Q: How can a binder grip a patch where exposed acids and lysines, which are costly to strip of water, lie among small hydrophobic surfaces? The target is a bacterial PTS EIIA type-2 domain-containing protein, and the binder is a nanobody.

Target sequence: MKIDEILKKESVIPDLAGKNKPEVIKEMAQCLKKNNIIKNDQALFETLMEREKLGSTGIGENVAIPHGKSDEVTKIITVFARSLNGVDFESLDQKPVHFVCMVIAPAHSTGQHLKVLARISRLFKNQGLREGVLKSENSDAIYSILLEEDSKFI

Starting nanobody: QVQLQESGGGLVQAGGSLRLSCAASGRTSSVDKYGWFRQAPGTEREFVAAIYPSVDYTYYADSVKGRFTISIDKAKNTVYLQMNSLKPEDTAVYYCAAKDVNDLRPIFQYWGQGTQVTVSS

Here is the predicted structure of the unmutated complex.
Amino acid sequence: MKIDEILKKESVIPDLAGKNKPEVIKEMAQCLKKNNIIKNDQALFETLMEREKLGSTGIGENVAIPHGKSDEVTKIITVFARSLNGVDFESLDQKPVHFVCMVIAPAHSTGQHLKVLARISRLFKNQGLREGVLKSENSDAIYSILLEEDSKFI
Amino acid sequence: QVQLQESGGGLVQAGGSLRLSCAASGRTSSVDKYGWFRQAPGTEREFVAAIYPSVDYTYYADSVKGRFTISIDKAKNTVYLQMNSLKPEDTAVYYCAAKDVNDLRPIFQYWGQGTQVTVSS
Repeated sequence: MKIDEILKKESVIPDLAGKNKPEVIKEMAQCLKKNNIIKNDQALFETLMEREKLGSTGIGENVAIPHGKSDEVTKIITVFARSLNGVDFESLDQKPVHFVCMVIAPAHSTGQHLKVLARISRLFKNQGLREGVLKSENSDAIYSILLEEDSKFI
Repeated sequence: QVQLQESGGGLVQAGGSLRLSCAASGRTSSVDKYGWFRQAPGTEREFVAAIYPSVDYTYYADSVKGRFTISIDKAKNTVYLQMNSLKPEDTAVYYCAAKDVNDLRPIFQYWGQGTQVTVSS
């Protein structure tokens, strides 16, 4: 799945207000509610935090990929967020997180989200992309850079 | 620049209850997470419970889940640990800890002096 199939421009947060993992996850779930993609942001927050208990999704190199399932969606959706100042996401490399990509899969899905997670991880291994996202002026610029870099993969 | 003072420890019979308090003072507005830890003689300090006050999110060690409850009175800057169904293995010195929001490392920077909890069989 390509990023433009799963990420709406309106689901890009150019600068997170949250300073830690629960605050960030709550803010990103609220974005989905504000954009009328889900109704129950509290339930989504709780689902995502339960997944985080199994092990942090802060995978290193300033990236986190919180994920979970929801019966409110019929296809995989994402929220992308940048933190200019960084977040303590309890990342595996113990470094701050600046790039958060939340992935929500339908409740009945059987692992399609794993390919999306792998694609996001591969995309953010690109240091040029990470630097470009940090330097972006607004959410539209972030969205454009994400789509441009993603277009280089099958 | 955050000071933590625990209180409420003591001797209690197995099956009993006890409530610990942790009074936080100083630059408490910079704290985004409080925790309780414990250490029995001859063991490593272990995590017990934590709370993120801004979102009222709590989590617990498996050994205390369902028996202990962490809470906070934000107006008093006081964190509580309600301990129910106490067992002799809960005997330890209990420490309150606080994390500075501006330190992005996943560690607690501030610690209290501890309060002794003793559970007799």

A: It has to offer polar partners to the charges and fitted hydrophobic side chains to the rest. Here CDR2 mainly faces the target's helices and CDR3 its loops. All structures and outcomes are computed predictions, not measurements. Numbering is sequential along each chain rather than by an antibody scheme. Each variant is compared with the template, the best design so far.

Q: What does Y57I do in the binder's CDR2?

A: It is predicted to be damaging. Y57 lies against the target's P22, F45 and M49, and with isoleucine the complex cannot be modelled reliably. A shorter, branched side chain probably cannot cover this hydrophobic patch as the ring does.

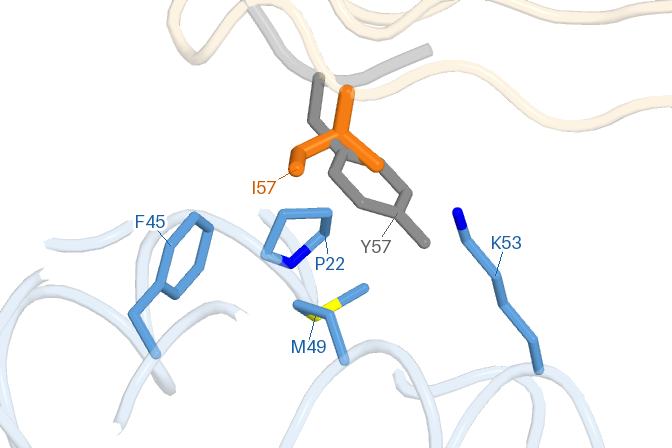
Y57I near the target's P22, F45, M49 and K53, with the old side chain gray, the new one orange and target residues blue. The close-ups each come from a single predicted structure, whose polar contacts are dashed; the text follows the consensus of the predictions, so the two can differ.

Q: And K33E/S54E, in CDR1 and CDR2?

A: This variant ranks worse, and its placement is uncertain. In the template, K33 forms a salt bridge with the target's E90 and S54 hydrogen-bonds to its E23. Both substitutions would set acid against acid, so repulsion is plausible, though their effects cannot be separated.

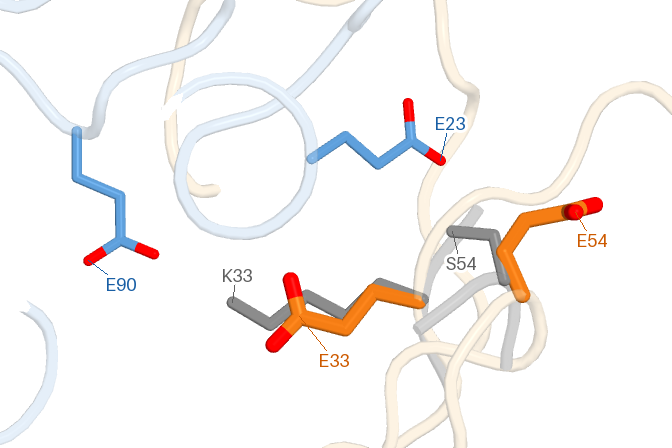
K33E/S54E laid onto the earlier design's pose, with the target's E23 and E90.

Q: What about Y52N/R105K, in CDR2 and CDR3?

A: The pair underperforms in silico, with no dependable binding mode. Y52 rests against the target's N20 and P22 and hydrogen-bonds to E90, whereas R105 only grazes D88. Losing the ring seems the likelier cause, but neither substitution is tested alone.

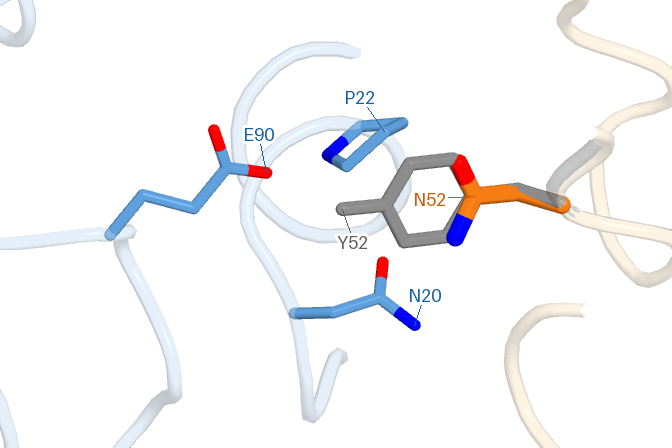
Y52N beside the target's N20, P22 and E90.

Q: How does V101S fare in CDR3?

A: It is predicted to be advantageous and becomes the template. Valine leans on the target's K19, while serine scarcely reaches it. The lighter contact does not itself explain the gain; perhaps a smaller residue suits this exposed lysine or eases the binder's loop.

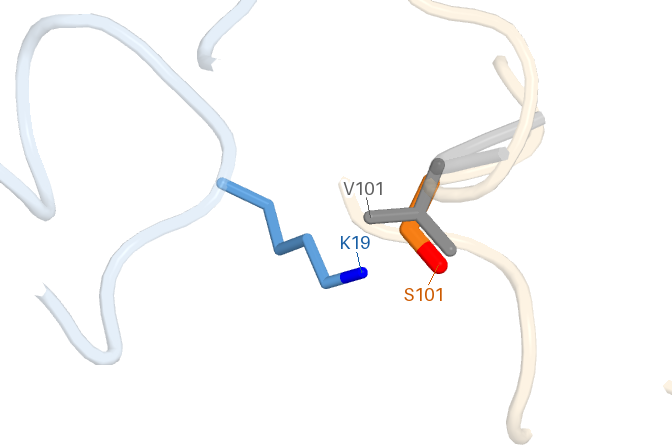
V101S beside the target's K19.

Q: What follows from Y59E in CDR2?

A: It ranks better and joins V101S in the template. The tyrosine only brushes the target's K53, so little packing is given up. The glutamate, however, sits near the like-charged E90 of the target, and the contacts leave the improvement unexplained.

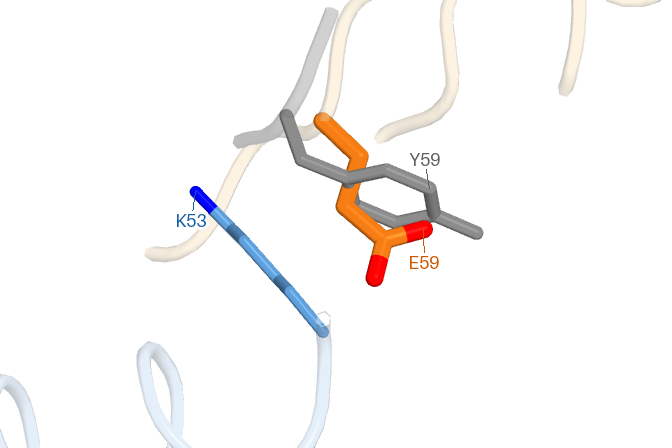
Y59E with the target's K53.

Q: What happens with L104I in CDR3?

A: It is predicted to bind far worse. Leucine nestles against the target's G86, V87 and P96, and isoleucine keeps only P96. The two are equally large, so branching nearer the backbone probably spoils the fit.

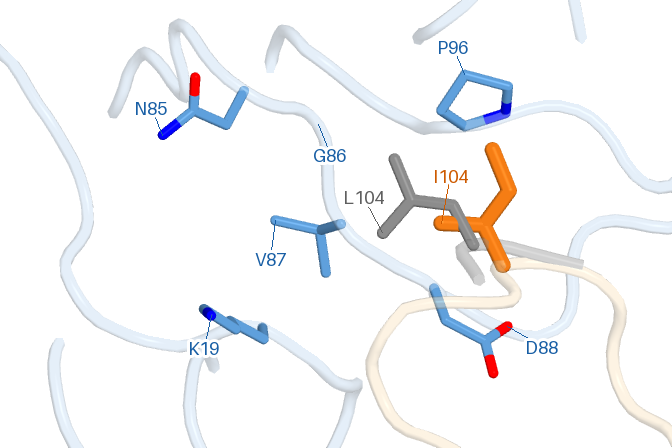
L104I among the target's K19, N85, G86, V87, D88 and P96.

Q: And S101E/R105L, both in CDR3?

A: The variant underperforms badly in silico. E101 lies against the target's K19, and L105 skims D88 and Q94 as the arginine does. Elsewhere, the binder's S54 gains packing with E23 while its P106 loses Q94. Removing a positive charge and adding a negative one near an acidic surface may hurt, but neither substitution is isolated.

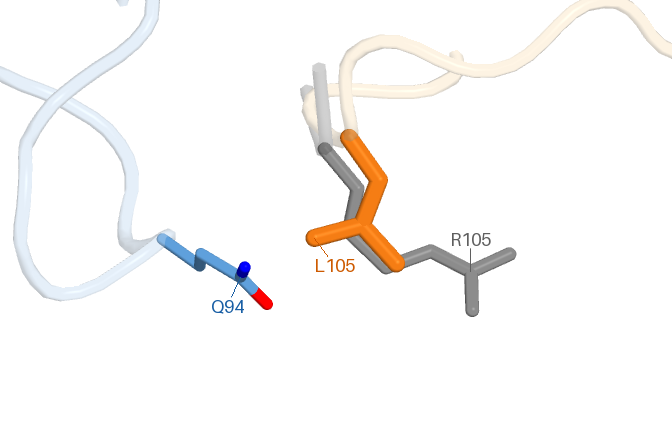
R105L near the target's Q94.

Q: What does K99R do in the same loop?

A: It ranks far worse. Lysine both lies along the target's D88 and forms a salt bridge with it. Arginine keeps the bridge without the packing, and the binder's P106 again loses Q94. Charge alone seems insufficient, possibly because the broader guanidinium group shifts the loop.

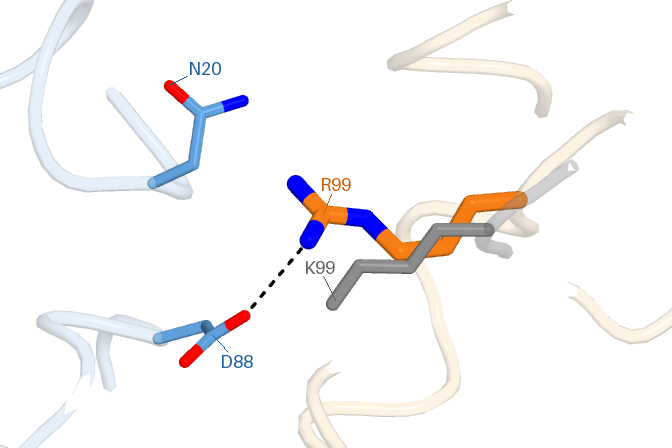
K99R with the target's N20 and D88.

Q: How about L104M?

A: It is predicted to be strongly damaging. Methionine retains the target's G86, V87 and P96 and also reaches D88, so lost contact is not the explanation. Together with the isoleucine result, this suggests that leucine's particular shape matters more than hydrophobicity alone.

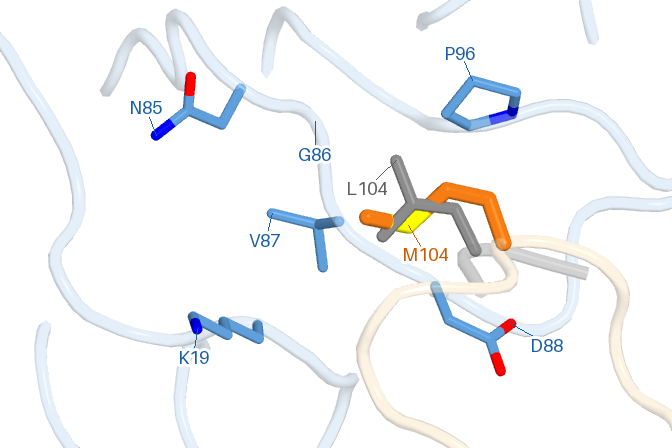
L104M among the target's K19, N85, G86, V87, D88 and P96.

Q: What comes of D32Q/P106H, in CDR1 and CDR3?

A: The pair is predicted to bind much worse. Q32 keeps the aspartate's hydrogen bond to the target's N20 and adds packing there. P106 contacts the target's E90 and Q94, whereas H106 lies against D88 and E90 and hydrogen-bonds to D88. These contacts look reasonable and do not account for the drop.

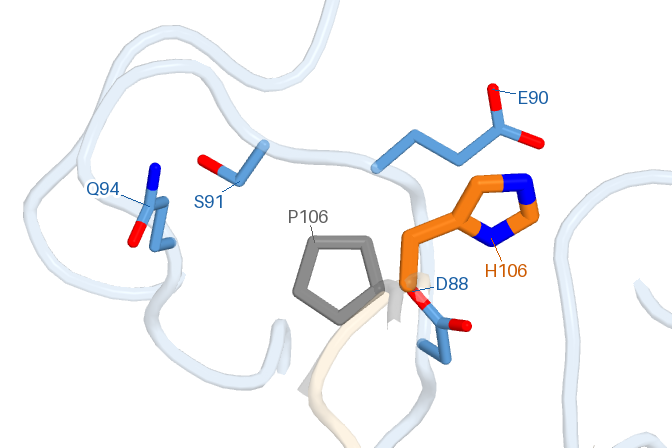
P106H near the target's D88, E90, S91 and Q94.

Q: And Y52F/V55Q in CDR2?

A: This ranks far below the template. F52 still meets the target's N20 and P22 but has no hydroxyl to bond with E90. Where V55 contacts the target's E23 and K26, Q55 contacts P22 and K26. The binder's Y57 also loses F45, although its K33 regains a salt bridge to E90. The missing hydrogen bond or the shifted packing could be responsible.

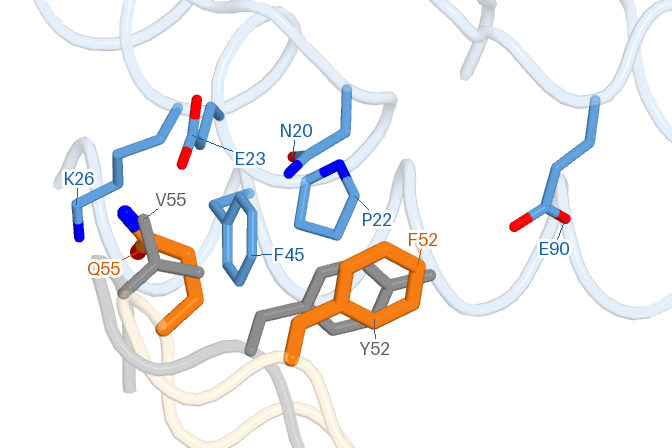
Y52F/V55Q with the target's N20, P22, E23, K26, F45 and E90.

Q: What does D32Q do alone?

A: It is predicted to be severely damaging, and the binder's position becomes uncertain. D32 hydrogen-bonds to the target's N20, and its short reach or its charge may be needed there. This substitution could therefore account for the poor showing of D32Q/P106H.

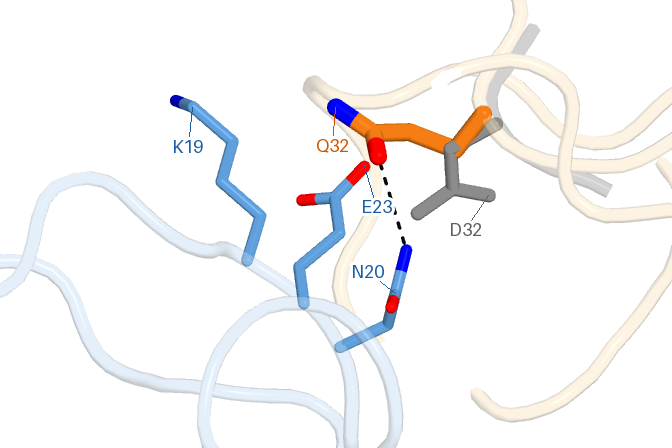
D32Q near the target's K19, N20 and E23.

Q: How does Y52R/L104F fare?

A: It underperforms by a wide margin in silico and yields no trustworthy complex. Arginine removes the ring that meets the target's N20 and P22, while phenylalanine may be too bulky for leucine's place by G86, V87 and P96. Either could be the cause.

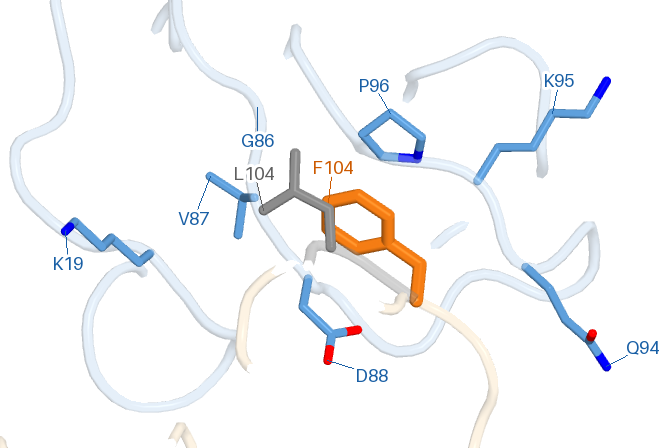
L104F among the target's K19, G86, V87, D88, Q94, K95 and P96.

Q: What about S54P/L104D?

A: It ranks much worse, with no reliable docking geometry. Proline lacks the serine hydroxyl for bonding to the target's E23, and aspartate would bring a charge to the largely nonpolar surface of G86, V87 and P96. Both look unfavorable, though their shares are unknown.

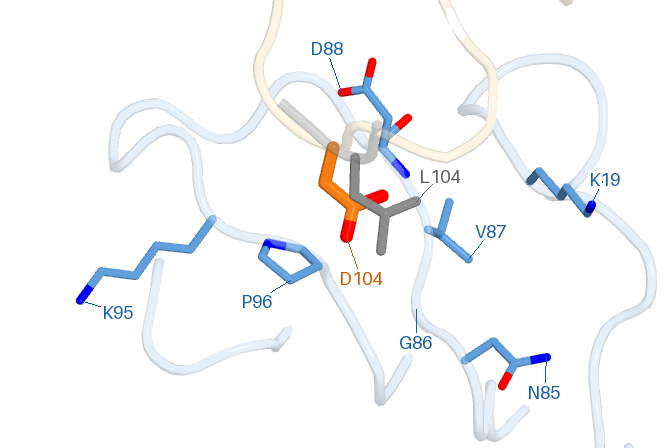
L104D laid onto the earlier design's pose, with the target's K19, N85, G86, V87, D88, K95 and P96.

Q: And S101G/P106H in CDR3?

A: It is predicted to bind far better and becomes the template. Glycine, like serine, hardly meets the target's K19. Histidine gives up proline's contact with Q94, keeps E90, and adds packing and a hydrogen bond at D88. The binder's V55 also gains the target's P22. Glycine may let the loop settle while histidine engages the acids, but neither earns the credit alone.

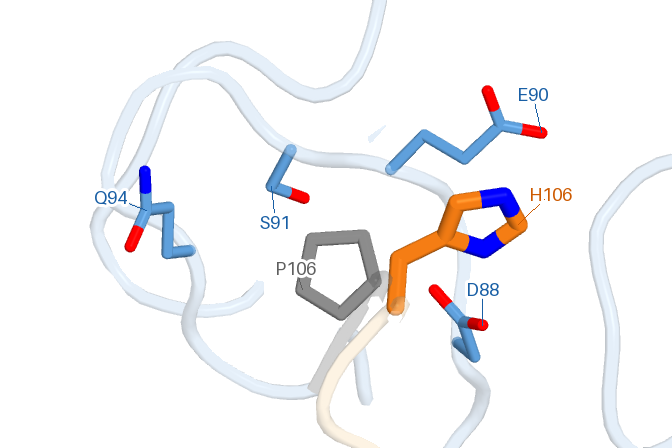
P106H with the target's D88, E90, S91 and Q94.

Q: Which design is best overall?

A: That one, which carries Y59E/V101G/P106H relative to the start and ranks far above it. Its interface is confidently predicted. It includes a hydrogen bond from the binder's N102 to the target's K19, while the starting salt bridge from K33 is absent.

Final nanobody: QVQLQESGGGLVQAGGSLRLSCAASGRTSSVDKYGWFRQAPGTEREFVAAIYPSVDYTEYADSVKGRFTISIDKAKNTVYLQMNSLKPEDTAVYYCAAKDGNDLRHIFQYWGQGTQVTVSS

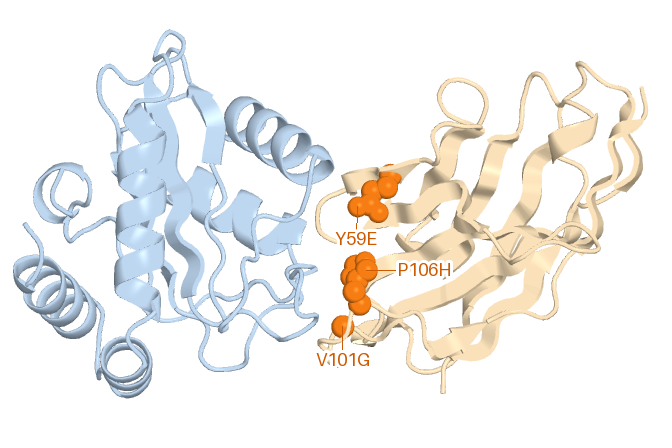
The whole final complex, with the target pale blue, the binder pale orange and side chains that differ from the start as orange spheres.

Q: What does this target want from a binder?

A: On the helical side, the predictions favor an aromatic ring at binder position 57 over the target's P22, F45 and M49. They also favor keeping Y52 to span N20, P22 and E90, with the small S54 and V55 against E23, although these are only changed in pairs.

On the loop side, they favor aspartate at binder position 32 for N20, lysine at 99 for D88, and leucine at 104 for G86, V87 and P96. A small residue at 101 is preferred, and histidine at 106 does well alongside G101. Glutamate at 59 is favored for unclear reasons.

The predictions argue against placing acids at 33 and 54 together, and against assuming that a similar side chain will do at 32, 99 or 104. Extra contact is no assurance either, since a close fit appears to matter more here.